Q: The target is N(6)-L-threonylcarbamoyladenine synthase from Bacillota: MARYLGIDTSNYTTSVALYNSASGEVWQRKQLLPVKDGALGLRQSDAVFSHVKQLGALIESLFQEHGGAPDGIGVSVRPRDAEGSYMPCFLVGETAARCVAAVCGVPLSCVSHQAGHIAAALYSTGRLDLIGQRFAAFHLSGGTTECVIVQPRTGNPLTVNLFAQSLDLKAGQAVDRVGGMLGLPFPAGPRLEELARRSKKTFRIKAASKGADCSLSGIENKCRSMLDAGEAPCDVARFCLDSILAALTHMTVSVRNAYGEIPLVYAGGVMSNAMIRTAMETRFGGLFAQPQFSADNAAGTAVLARVMQEDSV

The starting minibinder is: QDIFDIINEAQEKLAERVRRLFDKYFGDDDDFDDLDEETRKKFFEELIFELDKTIEFVKEAVAER

Folding the sequences together gives this model.
């Protein structure tokens, strides 16, 4: 029992993965949902229909290349584990997963999309052993800036509880807005980092905070003020990154104060910044997810299927 | 391969049933957030029913092989 199929039909991407628990290998297939010309997003009806049209081919492609039937299946069935959290698009993946489980005569595990993301992050760090333990997980991107406490509860090896978040602007938004004011192309992260590395300054920044939560909207305003005052673009870029680092540091210290020396897992596109990653690693240690496992994926649902199904036998 | 043909046929039938269900509740405007709570529940109950029928179709097709 070594092959686990994962399915994730989130709001933007149809995803499947095959996890070999003996070798540790993961193979993935992903396809973005089509967006009509000029549209800013998909209606739920279009998302459901597109997932139905795309999912079968992705599953078939995965098994044609990697052969053999799965020994178990995992699927995301809701956005988060919070009560009332659901979206219609996830029902497509659930139905396909139930069909494959029935055809193959194998177990099915249903998880949240968020739990799948955390499990995928752990996979990419080589620390799947943290499933079943308490740890903190941080996600810094354009859509999310938060810290959650992850721990096992009866029936759920990866129970997620919000600990801290940005109360306003997300870290990836701050990066892109400051990059924009400096004339950098979108997405600005890599170019902003290159520019910041040319700064000779180190900024001492106290994070704008309320308890463990942070506020990042002041970063954009301060960076604009610095630029209007004639500060060098590299110093403005460095101030932006140092400000994000200060907020992340504050959230991490807050975790340490509340929970002690639990493992720390960092994910999301902002964590690809080497200056931020190195600073956090040097001061706190921690584990840093690979970028390809921070985007929408089904690898985490496959991993969780193995955990939930082999441990229950 | 025959197993994937069964799954693919089931998914195609589901696509058509789901399209008809969305047309029943949304017409040309699919704004899910505009549905009131009672209508949203009814929509989901019918959608789950269609998904369950698809699962039963697959189970029967596999059993007949």

A: All structures and effects on binding here are a model's predictions, not measured results.

Q: Does Ile3Val/Val18Ala in the binder weaken its interaction with the target?

A: No, the predicted interaction is essentially unaffected. In the first helix, Val3 rests on target Val103 as isoleucine does, while Ala18 gives up valine's contact with target Val48. Binder Ala15 also loses target Phe49. These losses seem tolerable, but the starting design remains the parent sequence.

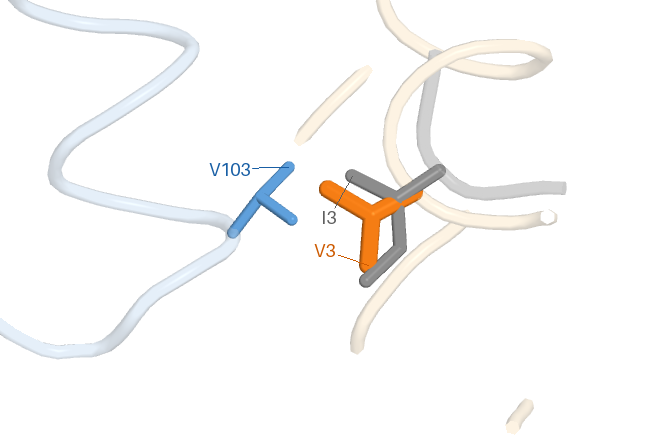
Ile3Val beside target Val103, with the old side chain gray, the new one orange and target residues blue. These views use one predicted model apiece and draw its polar contacts as dashes; the discussion ignores those that don't recur across predictions.

Q: Is Ile55Phe/Val62Leu a gain-of-affinity change?

A: No, it reduces predicted affinity. In the parent's second helix, Ile55 lies against target Arg98 and Val62 against target Val103. With both enlarged, the binder cannot be placed reliably. Crowding is plausible, though either mutation could be responsible.

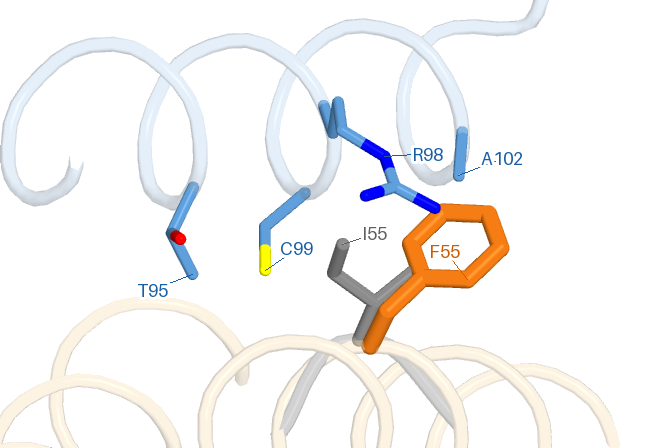
Ile55Phe with target Thr95, Arg98, Cys99 and Ala102.

Q: Identify the impact of Asp30Leu on binding strength.

A: Predicted binding strength is about the same, so the parent stays. This loop residue trades a salt bridge with target Arg43 for a backbone hydrogen bond to it. Binder Phe32 gains target Gln44, while Ala15 loses target Phe49. The salt bridge appears dispensable.

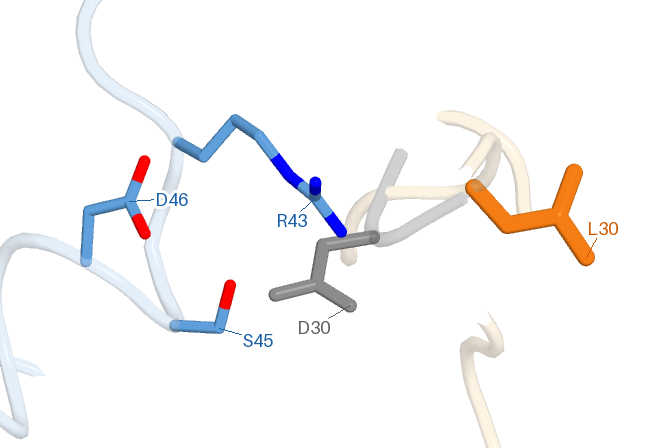
Asp30Leu with target Arg43, Ser45 and Asp46.

Q: Does Ala15Arg/Asp29Asn strengthen or weaken the complex?

A: It is predicted to weaken it. The parent's Ala15 sits against target Phe49 and Val52, whereas Asp29, in the loop, has no lasting contact. The mutant's placement is uncertain. A long, charged arginine may suit that hydrophobic patch poorly, but this pair cannot establish it.

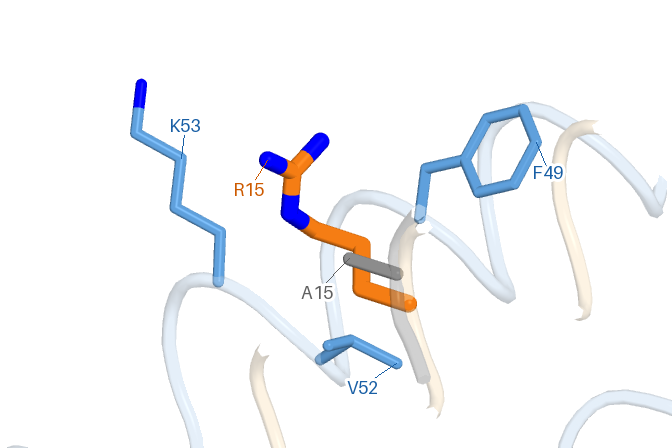
Ala15Arg with target Phe49, Val52 and Lys53.

Q: Does Gln11Phe/Phe32Met compromise recognition of the target?

A: No, predicted recognition improves greatly, and this becomes the parent sequence. Gln11, in the first helix, only grazes target Val52 and Ala96; phenylalanine packs against both and against target Thr95. Met32 loses the loop's contact with target Pro88, and neighboring contacts shift. A ring filling a largely nonpolar space is the likely benefit, although the mutations are not separated here.

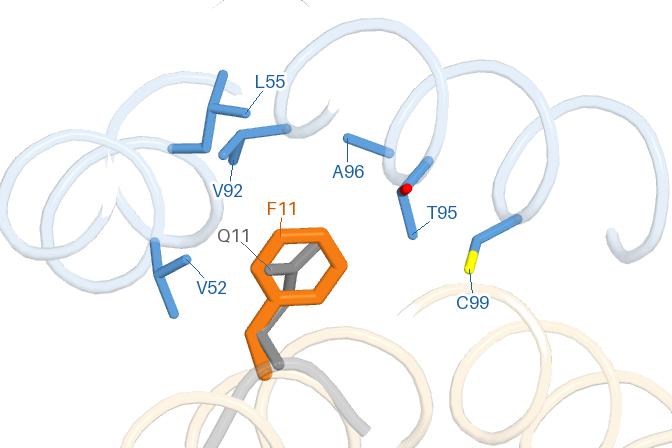
Gln11Phe with target Val52, Leu55, Thr95 and Ala96.

Q: Does Phe4His/Phe11Arg weaken the interaction?

A: Yes, the predicted interaction is far weaker, with no dependable binding arrangement. The parent's Phe4 lies on target Ile59, Glu60 and Phe63, and Phe11 on target Val52, Thr95 and Ala96. Polar or charged replacements probably undermine this hydrophobic packing, though their individual costs are unknown.

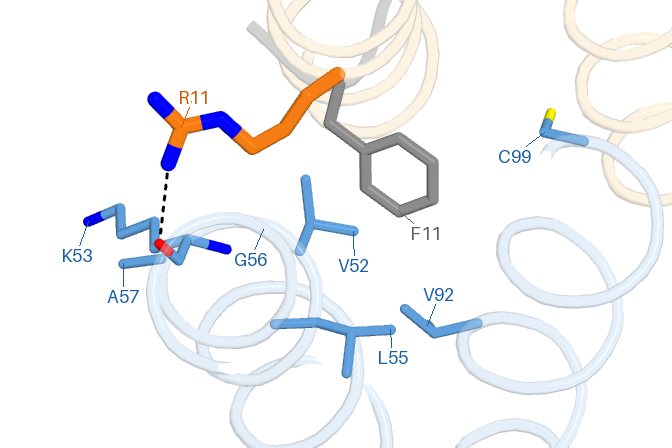
Phe11Arg with target Val52, Lys53, Leu55 and Gly56.

Q: Does Ala15Arg/Leu51Phe bring a gain in affinity?

A: No, predicted affinity falls. Arg15 reaches target Val52 and Lys53, where alanine now only brushes target Phe49 and Val52. In the second helix, Phe51 keeps leucine's contacts with target Leu91 and Thr95 and adds target Val92. The extra contacts do not explain the decline. Arginine near a positive lysine is suspect, and both Arg15 designs fare worse, but each carries another mutation.

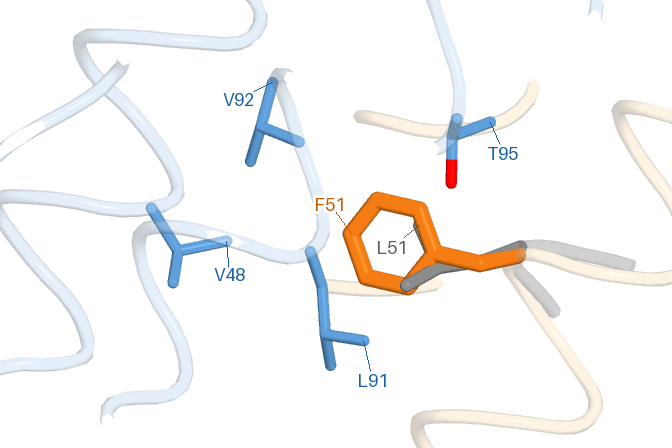
Leu51Phe with target Val48, Leu91, Val92 and Thr95.

Q: What is the impact of Phe11Met on binding strength?

A: Predicted binding strength decreases. Methionine keeps target Val52 and Ala96 but loses target Thr95. As the only mutation, it shows that phenylalanine matters here, probably because a broad, rigid ring fills the space better than a flexible chain.

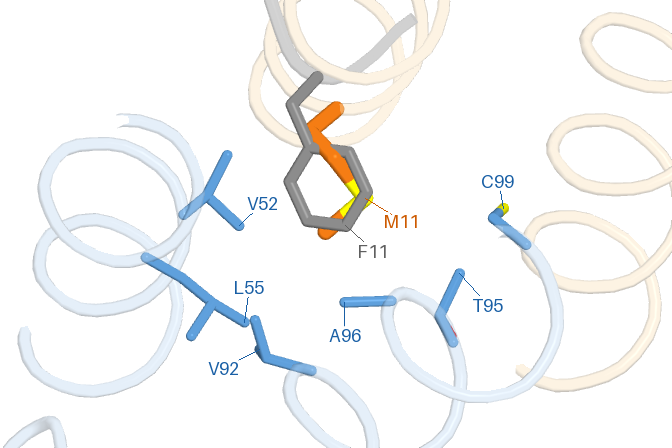
Phe11Met with target Val52, Thr95 and Ala96.

Q: Does Asp30Leu/Ile55Val strengthen or weaken the complex?

A: It strengthens the modelled complex and becomes the parent sequence. In the preceding parent, Asp30 hydrogen-bonds to target Ser45 but sits near the like-charged target Asp46. Leu30 removes that charge and makes a backbone hydrogen bond to target Arg43. Binder Asp31 now bonds to the backbone of target Gln44, and Met32 meets target Gln44 and Pro88. Val55 keeps target Arg98 while losing target Thr95 and Cys99. The loop may be better seated, but Asp30Leu alone was neutral in the starting design, so the credit is unresolved.

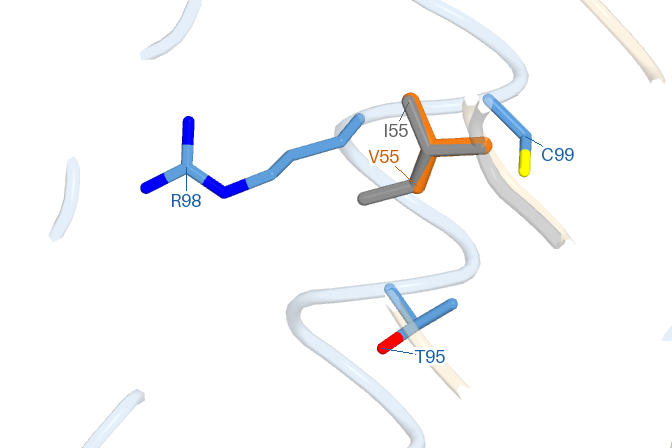
Ile55Val with target Thr95, Arg98 and Cys99.

Q: Does Val58Leu compromise recognition?

A: Yes, predicted recognition is severely compromised. Both side chains touch target Cys99 from the second helix. Some contacts appear elsewhere, but binder Thr54 loses target Thr95, and Asp28 loses its backbone hydrogen bond to target Arg43. The longer leucine may shift the whole binder.

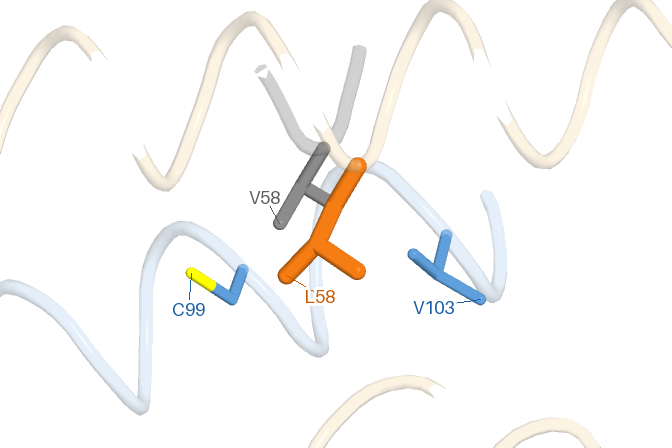
Val58Leu with target Cys99 and Val103.

Q: Does Asp31Leu/Val55Asn weaken the interaction?

A: Yes, it is predicted to weaken it greatly, leaving the binder's position unclear. The parent's Asp31 lies against target Arg43 and hydrogen-bonds to the backbone of target Gln44, a bond leucine's side chain cannot make. Asn55 puts a polar amide where valine meets target Arg98. Either could be costly.

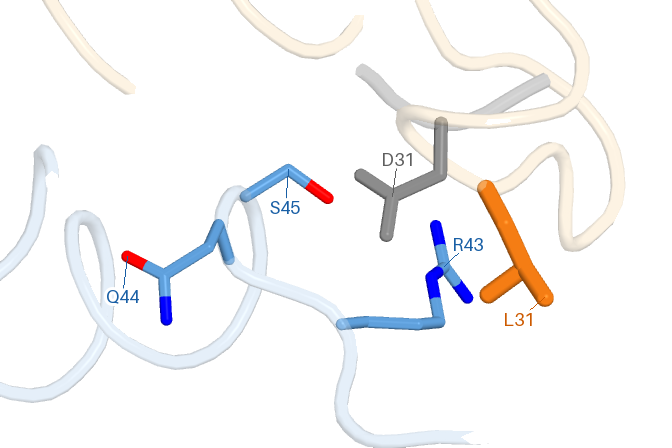
Asp31Leu with target Arg43, Gln44 and Ser45.

Q: Is Ile7Leu/Phe11Leu a gain-of-affinity change?

A: No, predicted affinity drops sharply. In the first helix, Leu7 keeps target Val100 but exchanges target Val103 for Ile59. Leu11 merely skims target Val52 and Gly56, losing the ring's packing, and binder Asp31 and Met32 let go of target Gln44. Together with the methionine result, this suggests hydrophobicity alone is insufficient at position 11, though Leu7 may contribute.

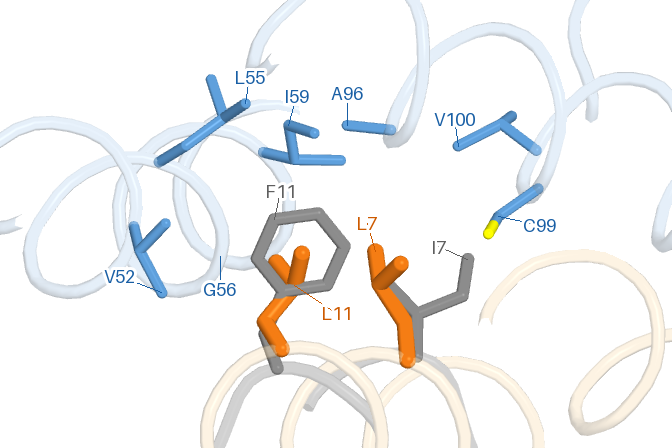
Phe11Leu and Ile7Leu with target Val52, Gly56, Ile59, Ala96 and Val100.

Q: Identify the impact of Phe4Leu on binding strength.

A: Predicted binding strength decreases greatly. Leucine retains target Glu60 but loses the hydrophobic target residues Ile59 and Phe63. It seems too small to span the patch that the aromatic ring covers.

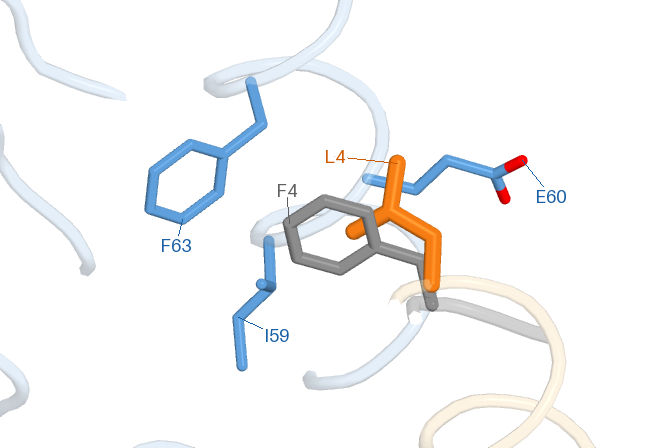
Phe4Leu with target Ile59, Glu60 and Phe63.

Q: Does Phe44Asn/Leu51Ile strengthen or weaken the complex?

A: It weakens the modelled complex substantially. Phe44, in the second helix, covers target Tyr86 and Pro88; asparagine touches and hydrogen-bonds to the tyrosine but loses the proline. Ile51 keeps leucine's partners, target Leu91 and Thr95, while binder Ile7 loses target Val103. The hydrogen bond may be poor compensation for the ring, although isoleucine's different branching could also hurt.

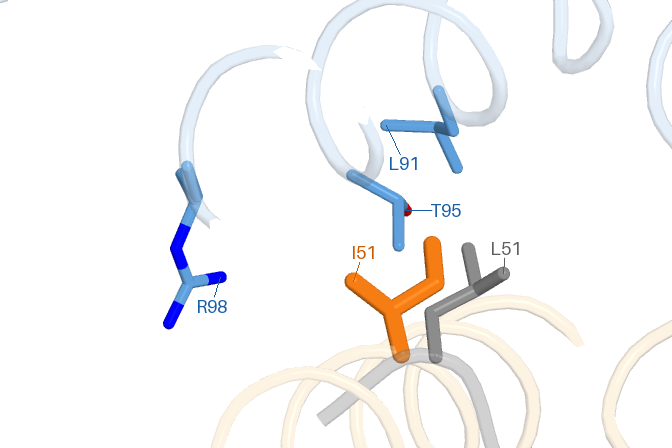
Leu51Ile with target Leu91, Thr95 and Arg98.

Q: Does Asp29Gly compromise recognition?

A: No, predicted recognition is essentially unaffected, and the parent is kept. Either residue makes only glancing contact with target Arg43. Binder Asp28 loses its backbone bond to that arginine, while Phe11 gains target Leu55. The side chain at 29 appears to contribute little.

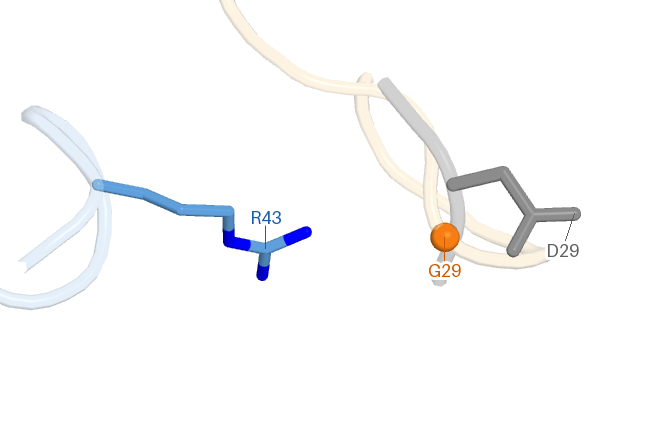
Asp29Gly beside target Arg43.

Q: Does Ala15Val weaken the interaction?

A: No, the predicted interaction tightens, making this the parent sequence. Alanine hardly reaches target Phe49, Val52 and Lys53, whereas valine packs against them all. Binder Phe11 also gains target Leu55, Met32 meets target Ser45, and Asp33 hydrogen-bonds to target Gln44. Valine probably fills a small gap without bringing arginine's length or charge.

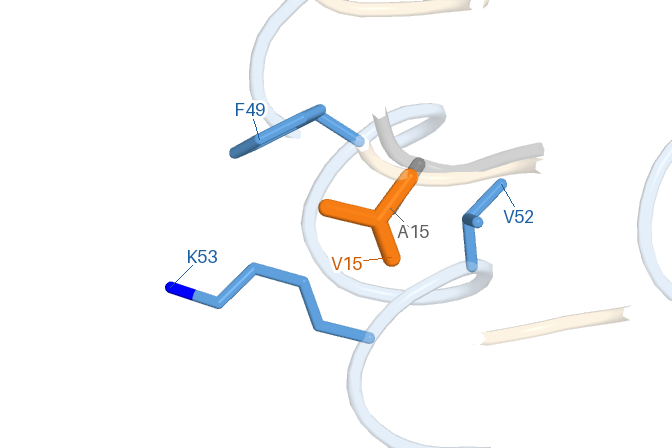
Ala15Val with target Phe49, Val52 and Lys53.

Q: Is Thr54Ala a gain-of-affinity substitution?

A: No, predicted affinity is about unchanged, so it is not carried forward. Both residues only brush target Thr95 and Cys99 from the second helix, suggesting that threonine's hydroxyl and methyl add little.

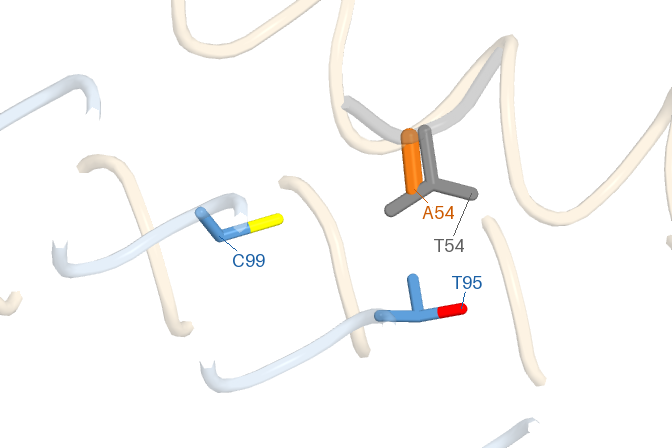
Thr54Ala with target Thr95 and Cys99.

Q: Which design is best overall?

A: The one carrying Gln11Phe/Ala15Val/Asp30Leu/Phe32Met/Ile55Val, which has a confidently modelled interface and is predicted to bind far better than the start: QDIFDIINEAFEKLVERVRRLFDKYFGDDLDMDDLDEETRKKFFEELIFELDKTVEFVKEAVAER

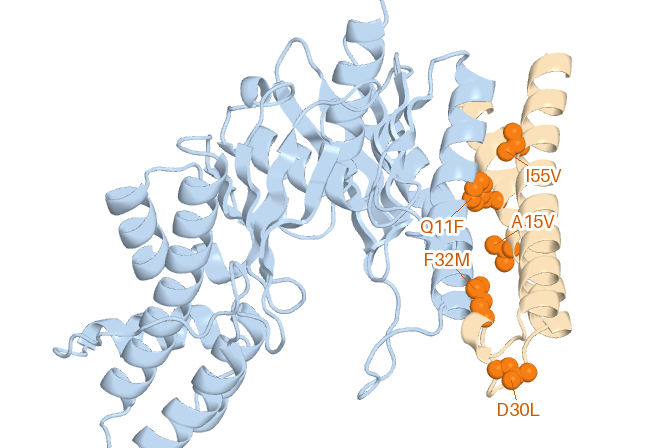
The final complex, with the target pale blue, the binder pale orange and side chains that differ from the start as orange spheres.

Q: What does this target want from a binder?

A: The predictions favor closely fitted hydrophobic side chains along the target's helices. On the binder's first helix, that means aromatic Phe4 against target Ile59 and Phe63, aromatic Phe11 against target Leu55 and Ala96, and compact Val15 against target Phe49, Val52 and Lys53. On the second, they favor compact Val58 at target Cys99 and Val103. Evidence from paired mutations also supports keeping Phe44 at target Pro88, Leu51 at target Leu91 and Thr95, and Val55 at target Arg98.

In the loop, the favored design hydrogen-bonds to target Arg43, Gln44 and Ser45, notably through binder Asp31, and needs no charge at position 30. Binder positions 3, 18, 29 and 54 tolerate smaller residues in the designs tried.

The predictions argue against replacing the rings at 4 and 11 with the aliphatic residues tried, or lengthening 58 to leucine. Less certainly, they disfavor arginine at 11 or 15, extra bulk at 55 and 62, and polar residues at the hydrophobic contacts.